Substitutions in a nanobody against a dinitrogenase cofactor biosynthesis protein

Our target was the dinitrogenase iron-molybdenum cofactor biosynthesis domain-containing protein from Desulfovibrionales.

Target sequence: MERRVLITVAKDEIAPRFDLTTEALLLTISDGGEIVLRKSFLLAYASGDELCDLALSRDIGTIVCGGIEDEYYHYLRWKRIDVIDSVMGPVERVVSRLTEGALKAGDILYDRAMETT

Starting nanobody, numbered sequentially along the chain: EVQLVESGGGLVQAGGSLRLFCAASGFTFSGYWDSWLRQAPGKRREWVALIPDDGRTNYADSVKDRFTISRDNAKNTVSLQMNSLKPEDTAIYFCARLAFSVPGGSISQKFYWGQGTQVTVSS

Predicted structure:
Amino acid sequence: MERRVLITVAKDEIAPRFDLTTEALLLTISDGGEIVLRKSFLLAYASGDELCDLALSRDIGTIVCGGIEDEYYHYLRWKRIDVIDSVMGPVERVVSRLTEGALKAGDILYDRAMETT
Amino acid sequence: EVQLVESGGGLVQAGGSLRLFCAASGFTFSGYWDSWLRQAPGKRREWVALIPDDGRTNYADSVKDRFTISRDNAKNTVSLQMNSLKPEDTAIYFCARLAFSVPGGSISQKFYWGQGTQVTVSS
């Protein structure tokens, strides 16, 4: 059974907030973990409501995101959409974990130094 | 300049408590996600506790009910209260921060690491 996943992104990384997101990545993943569709969507403005509507209209089964308000979280769960929230890291690292079935809420996937001290 | 500086690490007996602190300075972003991660010898780095800008605080299962993350925005500090410590908690603990702004409606973000502080739990 194929899985449809929507990922909230900011450039090359997971967006820090669901409701501040203007870019979403749609993946269709086969039972074998192969990505059979990868498509970007741009919103005219950041809107948690529009992201929820997009997820419903595209029959999304799972959302991957950063921070998400309880209102949106519970709404999506009520609609039987799984939410893997509080994820941070490069999109490609997150996609890799996701296709392996190993991505969990709260995962921080920064692998290299990205800060100055 | 931007800095994260951890303190409060040390040697403690099993069953004891320790409080880690992370001082954040020089940040001029609109929002912050703060976290504690740890790395034990020979193991990969794992997240321990997370406090988002807006949303739900999360803990790794291995520390749930024993550790508490908190943030004091007035003092620009993040802390980790660690109770009922076990030898398995021995690790270098890192403070980390995802800082973001939304200039002109687009998200701009950067992830920062501290230097780490050693916690050693003896039997």

All structures and binding effects here were computed, and experiments might tell a different story.

As a variant of the starting nanobody, our first template, D54S/F111V was predicted to be a weaker binder. Ser54 traded the aspartate's salt bridge with target Arg17 for a hydrogen bond to target Glu69. Phe111 had lain against the target's Met88, Ile108 and Tyr110, whereas the smaller valine reached only Tyr110. Either loss could have mattered.

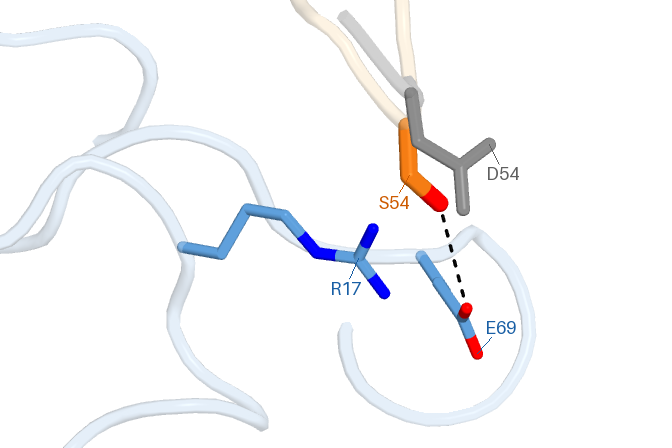
D54S beside target Arg17 and Glu69, with the old side chain gray, the new one orange and target residues blue. Throughout, dashed lines are the polar contacts of just the one model drawn; only those that persist from model to model count as bonds in the text.

The mutant with F111G/Y112D was expected to bind far less avidly than the template. It could not be placed reliably on the target. Glycine removed the ring that had covered target Met88, Ile108 and Tyr110. Binder Tyr112 had no lasting target contact, so any effect of the aspartate may have been indirect.

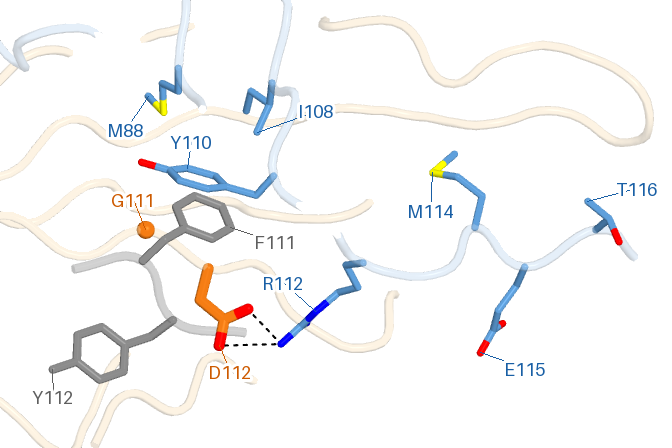
F111G/Y112D near target Met88, Ile108, Tyr110 and Arg112.

For this binder, N58S/F111L was predicted to hinder binding severely. No dependable complex emerged. Asn58 had hydrogen-bonded to target Ser86, which a shorter serine might not reach, and leucine kept position 111 hydrophobic but changed its shape. We could not separate the two effects.

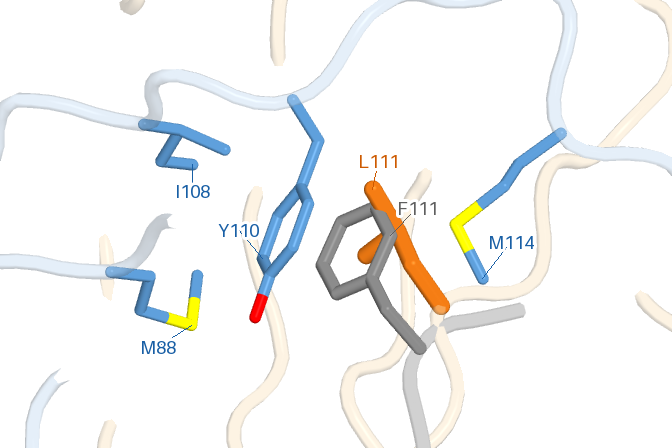
F111L among target Met88, Ile108, Tyr110 and Met114.

For the V102L/I107V mutant, modelled affinity fell relative to the template. Leu102 made fuller contact with target Leu20 than valine had. However, Ile107 had nestled against the target's Ala10, Pro16 and Leu20, and Val107 merely grazed target Lys11. This suggested that even one carbon fewer could loosen the fit to that hydrophobic patch.

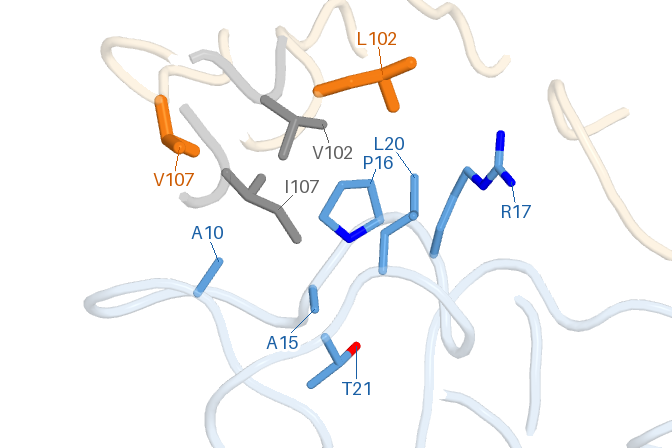
V102L/I107V with target Ala10, Pro16 and Leu20.

Versus the template, I107V/Q109E was predicted to be much the weaker binder. Its position on the target was uncertain. Besides shortening residue 107, it replaced Gln109, which had hydrogen-bonded to target Glu13 and the backbone of target Ile14. Glutamate lacks the amide's hydrogen-bond donor, and its charge could plausibly repel Glu13.

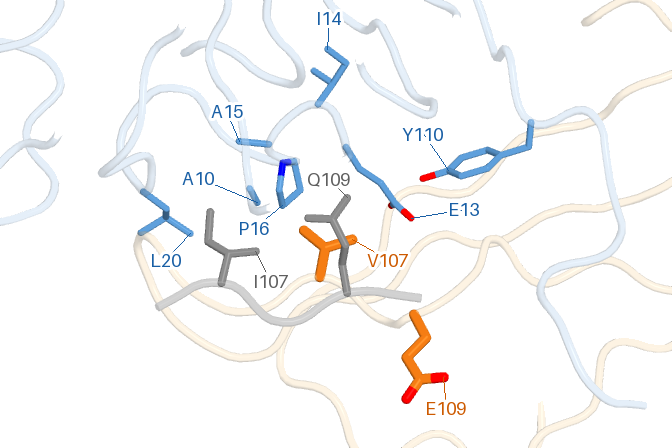
I107V/Q109E laid onto the template's pose, near target Glu13, Ile14, Pro16 and Leu20.

The computed outcome for I107E/Y112A against the template was strongly negative for binding. No convincing bound arrangement was found. Burying a glutamate against the target's nonpolar Ala10, Pro16 and Leu20 would probably be costly, although removing the ring of binder Tyr112 might also have unsettled the CDR3 loop.

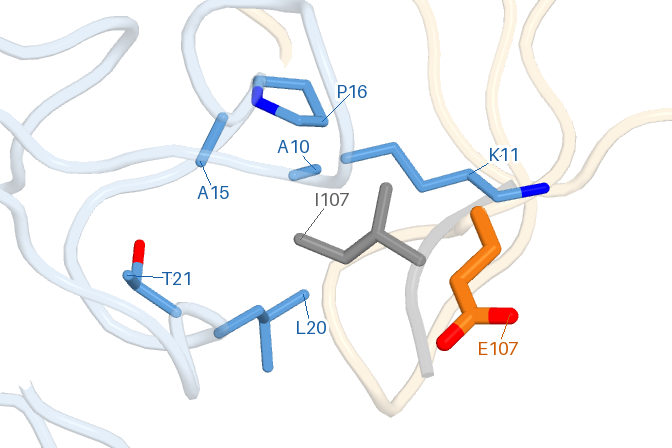
I107E beside target Ala10, Pro16 and Leu20.

As a variant of the template, L50I/Y112N was a weaker binder in the prediction. Leu50 had brushed the target's Ser86, Met88 and Gly106. Isoleucine sat more firmly against Ser86 and Gly106, while binder Trp47 lost target Ile108 and binder Phe100 gained target Leu20. Position 112 still had no steady partner. These mixed changes did not clearly explain the decline.

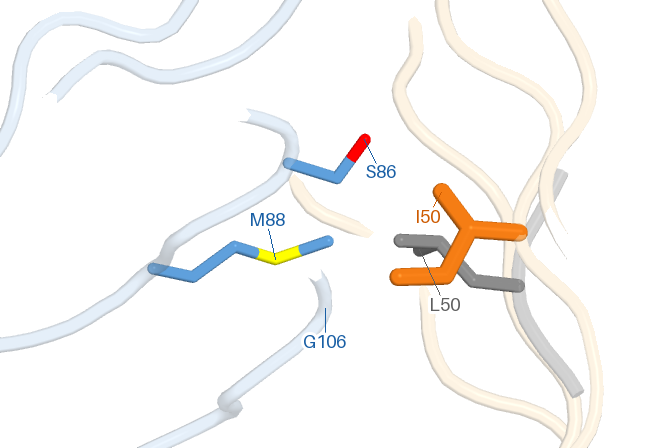
L50I with target Ser86, Met88 and Gly106.

The mutant with G55M/G105R was expected to bind less avidly than the template. Where glycine had only skimmed target Ile68, Met55 spread across the target's Arg17, Gly67, Ile68 and Glu69. Position 105 remained at the fringe of target Thr22. Binder Asp54 lost its salt bridge to Arg17, though also its unfavorable closeness to Glu69, so the added bulk may have disturbed its neighbors.

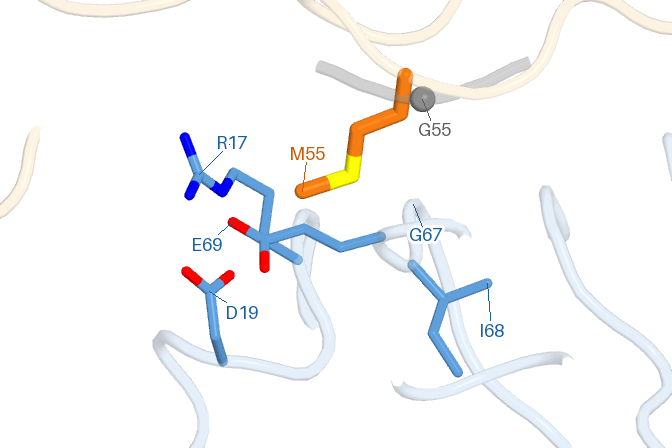
G55M near target Arg17, Gly67, Ile68 and Glu69.

For this binder, W33N/F111V was predicted to help binding, and it became the template. Asn33 kept the tryptophan's hydrogen bond to the backbone of target Pro16 while shedding its broad contact with the target's Pro16, Gly66, Gly67, Ser86 and Met88. Binder Arg56 gained a backbone-to-backbone hydrogen bond with target Ile68, and Val111 again touched only target Tyr110. Perhaps a smaller residue 33 let CDR2 settle closer, although neither substitution was tested alone.

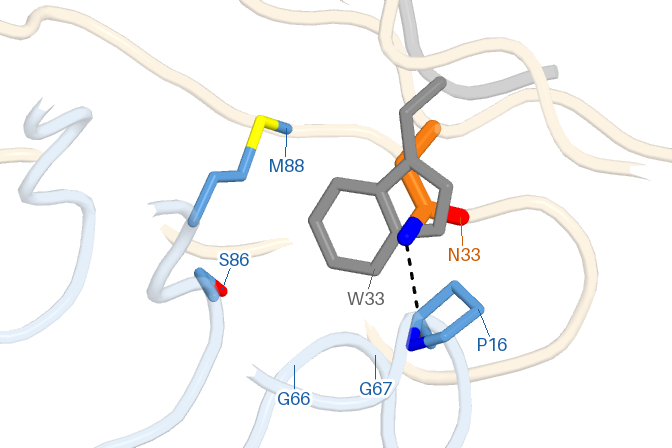
W33N among target Pro16, Gly66, Gly67, Ser86 and Met88.

For A96S/F100Y/V102M, computed affinity fell sharply relative to the new template. Tyr100 kept the phenylalanine's contacts with target Pro16 and Arg17 and added target Leu20, against which Met102 also rested. Ser96 lost only the alanine's glancing contact with target Ile108. The contacts did not account for so large a drop.

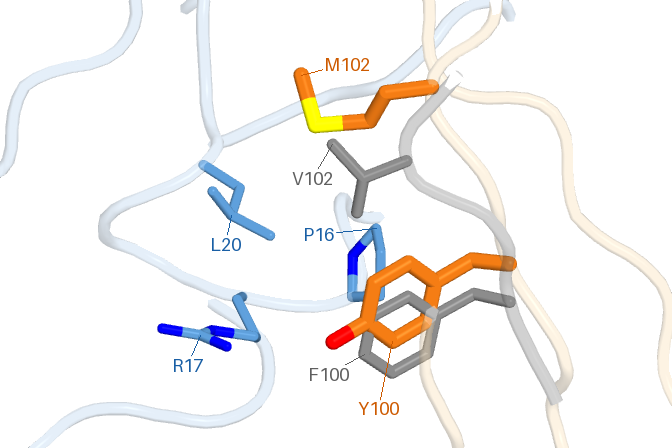
F100Y/V102M beside target Pro16, Arg17 and Leu20.

Versus the template, N33Y/L98I was predicted to be by far the weaker binder. The complex could not be modelled with confidence. Tyrosine replaced the small amide that had bonded to the backbone of target Pro16, and isoleucine moved the branch point of a side chain that had fitted against target Pro16 and Met88. Either might have crowded this area.

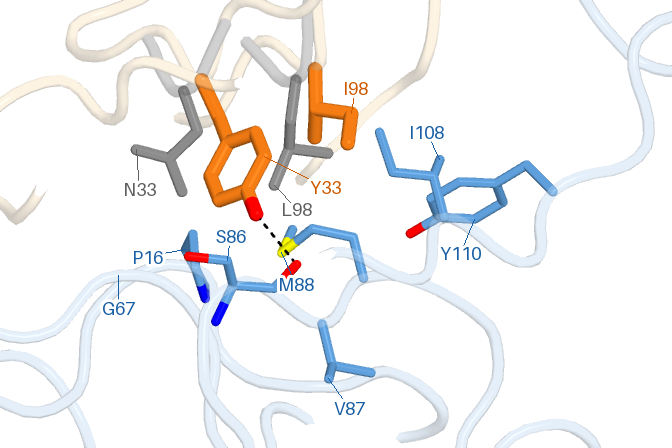
N33Y/L98I near target Pro16, Gly67, Ser86 and Met88.

The computed outcome for N33Q/L50Y was positive for binding, and this mutant took over as the template. Gln33 preserved the hydrogen bond to the backbone of target Pro16. Leu50 had rested only on target Ser86, but Tyr50 also reached target Gly67 and Met88 and hydrogen-bonded to the Gly67 backbone. Those residues had once contacted binder Trp33, so the tyrosine seemed to use space the tryptophan had vacated.

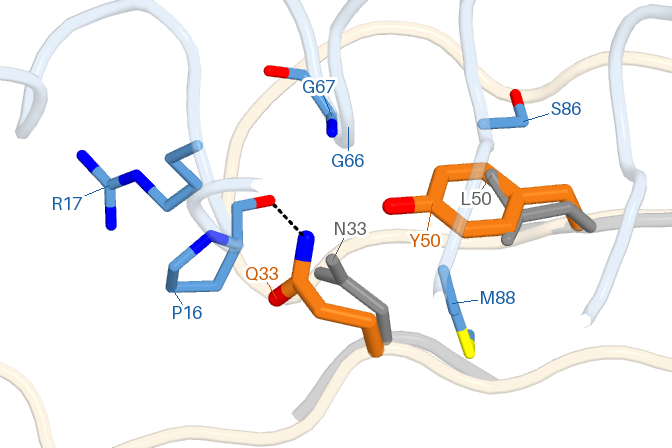
N33Q/L50Y with target Pro16, Gly67, Ser86 and Met88.

As a variant of that template, Q33L/D53E/R56L was predicted to be a much weaker binder. It had no trustworthy placement. Leucine side chains could reproduce neither Gln33's hydrogen bond to target Pro16 nor Arg56's salt bridges with target Asp70 and Asp85. Glu53 retained the charge that had paired with target Arg17, but on a longer arm.

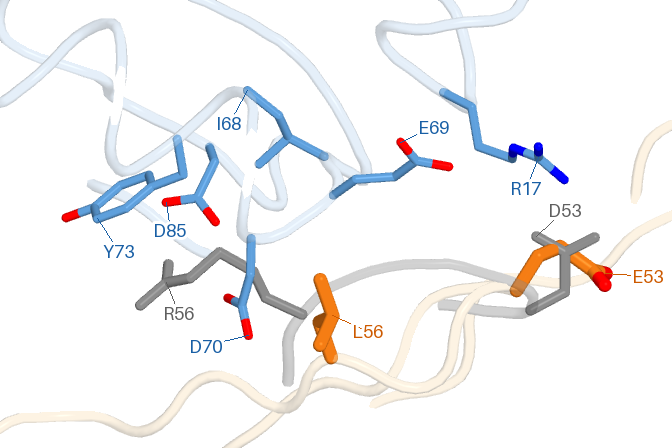
D53E/R56L laid onto the template's pose, near target Arg17, Asp70, Tyr73 and Asp85.

The mutant with Q33H/G55A was expected to bind far less avidly than the template. His33 hydrogen-bonded to target Ser86 instead of Pro16, and Ala55 pressed against the target's Arg17, Gly67 and Ile68, where glycine had made little contact. Binder Tyr50 exchanged target Gly67 and Met88 for Asp85 and Gly106. The new contacts apparently could not replace the hydrogen bonds to the target's backbone.

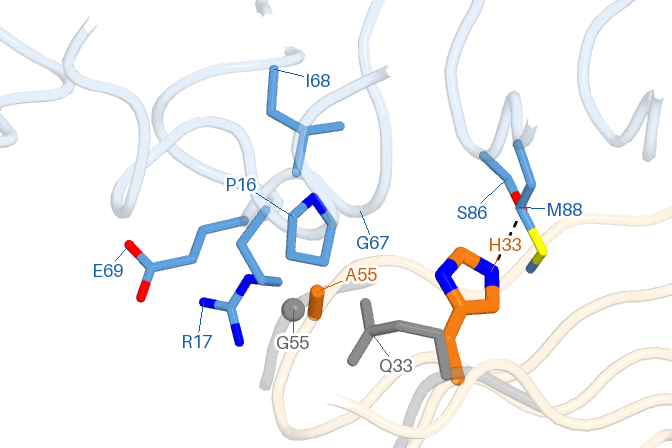
Q33H/G55A among target Pro16, Gly67, Ile68 and Ser86.

For this binder, Y50L/S101N was predicted to hinder binding greatly. No reliable bound structure was obtained. Ser101 had no regular target partner, so the likelier cause was losing the ring and hydroxyl of Tyr50. Leucine had served in the starting nanobody, but there Trp33 had covered target Gly67 and Met88.

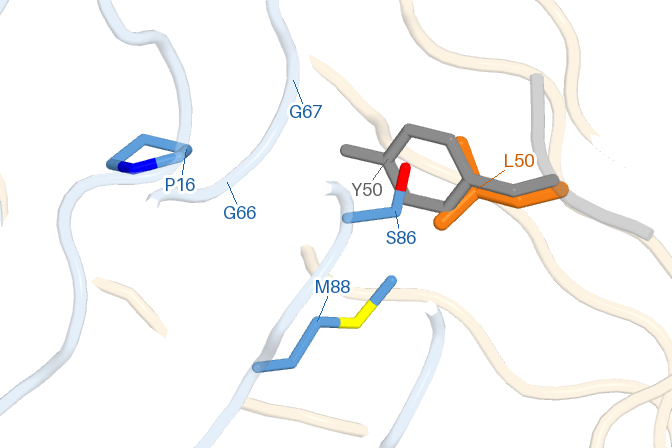
Y50L beside target Gly67, Ser86 and Met88.

For D54Y/R56M, predicted affinity dropped steeply relative to the template. Tyr54 hydrogen-bonded to target Arg17 and Asp19 but gave up the aspartate's salt bridge to Arg17. Met56 only grazed target Asp70, whereas arginine had paired with target Asp70 and Asp85 and leaned on target Ile68 and Tyr73. Binder Tyr50 also lost target Gly67, suggesting a wider loosening of CDR2.

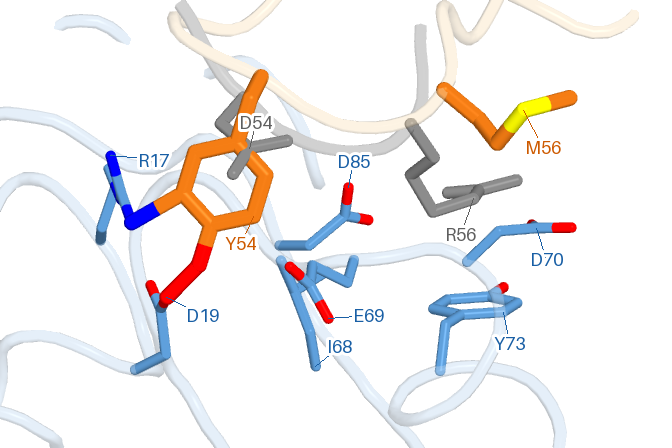
D54Y/R56M with target Arg17, Asp19, Asp70 and Asp85.

Versus the template, D54S/S101N/P103V was predicted to be the stronger binder, and it became the next template. Asp54 had paired with target Arg17 but sat near the target's acidic Asp19 and Glu69. Neutral serine hydrogen-bonded to Glu69 instead, and binder Pro52 gained contact with target Gly67. Positions 101 and 103 made no lasting target contact before or after. Relief of repulsion was plausible, but D54S had also appeared in a weaker mutant, so its setting or the CDR3 substitutions may have mattered.

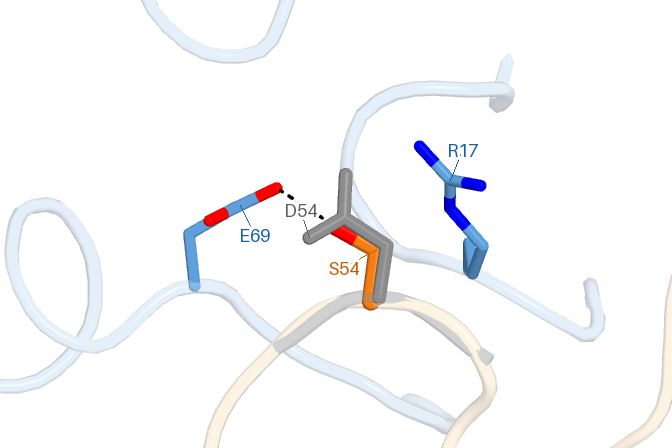
D54S with target Arg17 and Glu69.

The computed outcome for R56S/F100Y/I107Y against this template was strongly negative for binding. How the mutant would sit remained unresolved. Serine removed the charge facing target Asp70 and Asp85, while both tyrosines added bulk and polarity where Phe100 and Ile107 had met target Pro16 and Leu20. Any of these could have contributed.

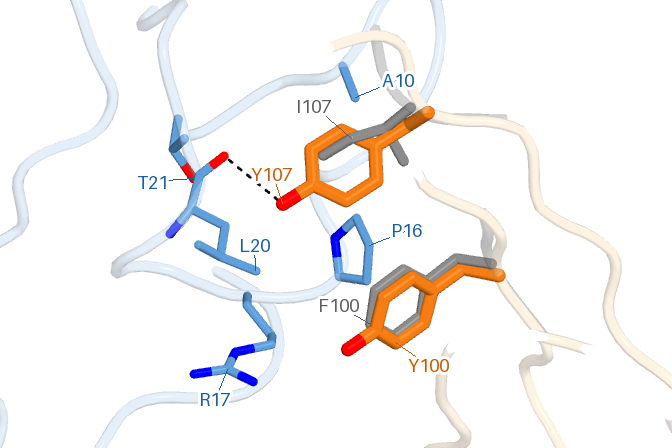
F100Y/I107Y near target Ala10, Pro16 and Leu20.

As a variant of the template, Y50L/P52D/V111F was modelled as a far weaker binder. Phe111 regained target Met88 and Ile108, but Leu50 kept only target Ser86, and Asp52 scarcely reached target Gly67, where proline had rested. Binder Ser54 and Arg56 lost their hydrogen bonds to target Glu69 and Ile68, respectively. The restored ring apparently could not make up for a loosened CDR2.

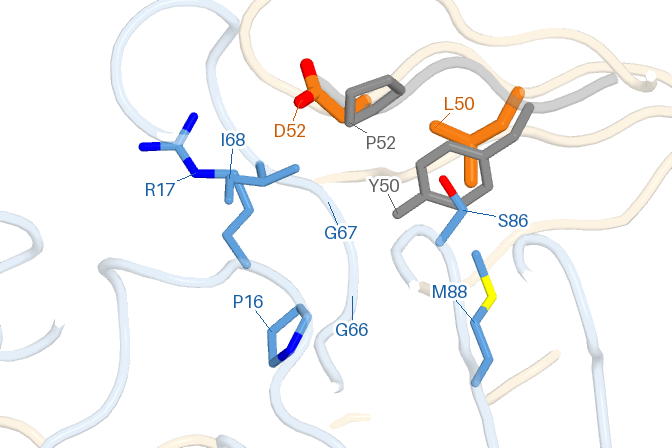
Y50L/P52D among target Gly67, Ile68, Ser86 and Met88.

The best design overall therefore carried W33Q/L50Y/D54S/S101N/P103V/F111V and was predicted to bind far better than the starting nanobody.

Final sequence: EVQLVESGGGLVQAGGSLRLFCAASGFTFSGYQDSWLRQAPGKRREWVAYIPDSGRTNYADSVKDRFTISRDNAKNTVSLQMNSLKPEDTAIYFCARLAFNVVGGSISQKVYWGQGTQVTVSS

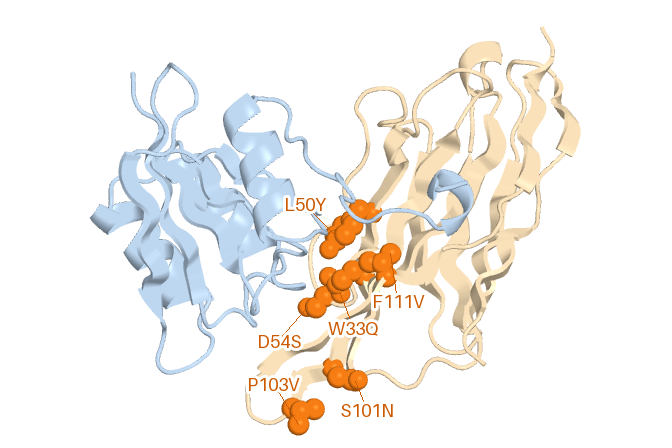
The final complex, with the target pale blue, the binder pale orange and side chains that differ from the start as orange spheres.

So what did this target want from a binder? Substitutions always came in groups, which makes each preference an inference. The predictions favored hydrogen bonds to the target's loop backbones: from an amide at binder position 33 to Pro16, from Tyr50 to Gly67, and from the main chain of Arg56 to Ile68. Around these they favored matched charges, with binder Asp53 facing target Arg17 and binder Arg56 facing target Asp70 and Asp85. In the final setting, a small neutral serine at 54 suited target Glu69.

They also favored closely fitted hydrophobic side chains, with binder Phe100 and Ile107 on the target's Pro16 and Leu20, binder Leu98 on target Met88, and framework Trp47 and Trp113 along the target's stretch from Ala105 to Arg112. Valine sufficed at binder position 111 alongside an amide at 33.

The predictions went against mutants that enlarged the binder's Gly55, replaced its Arg56, Ile107 or Tyr112, put tyrosine at 100, or removed Tyr50 once Trp33 was gone. Extra contact alone was a poor guide, especially when it came at the expense of hydrogen bonds to the target's backbone.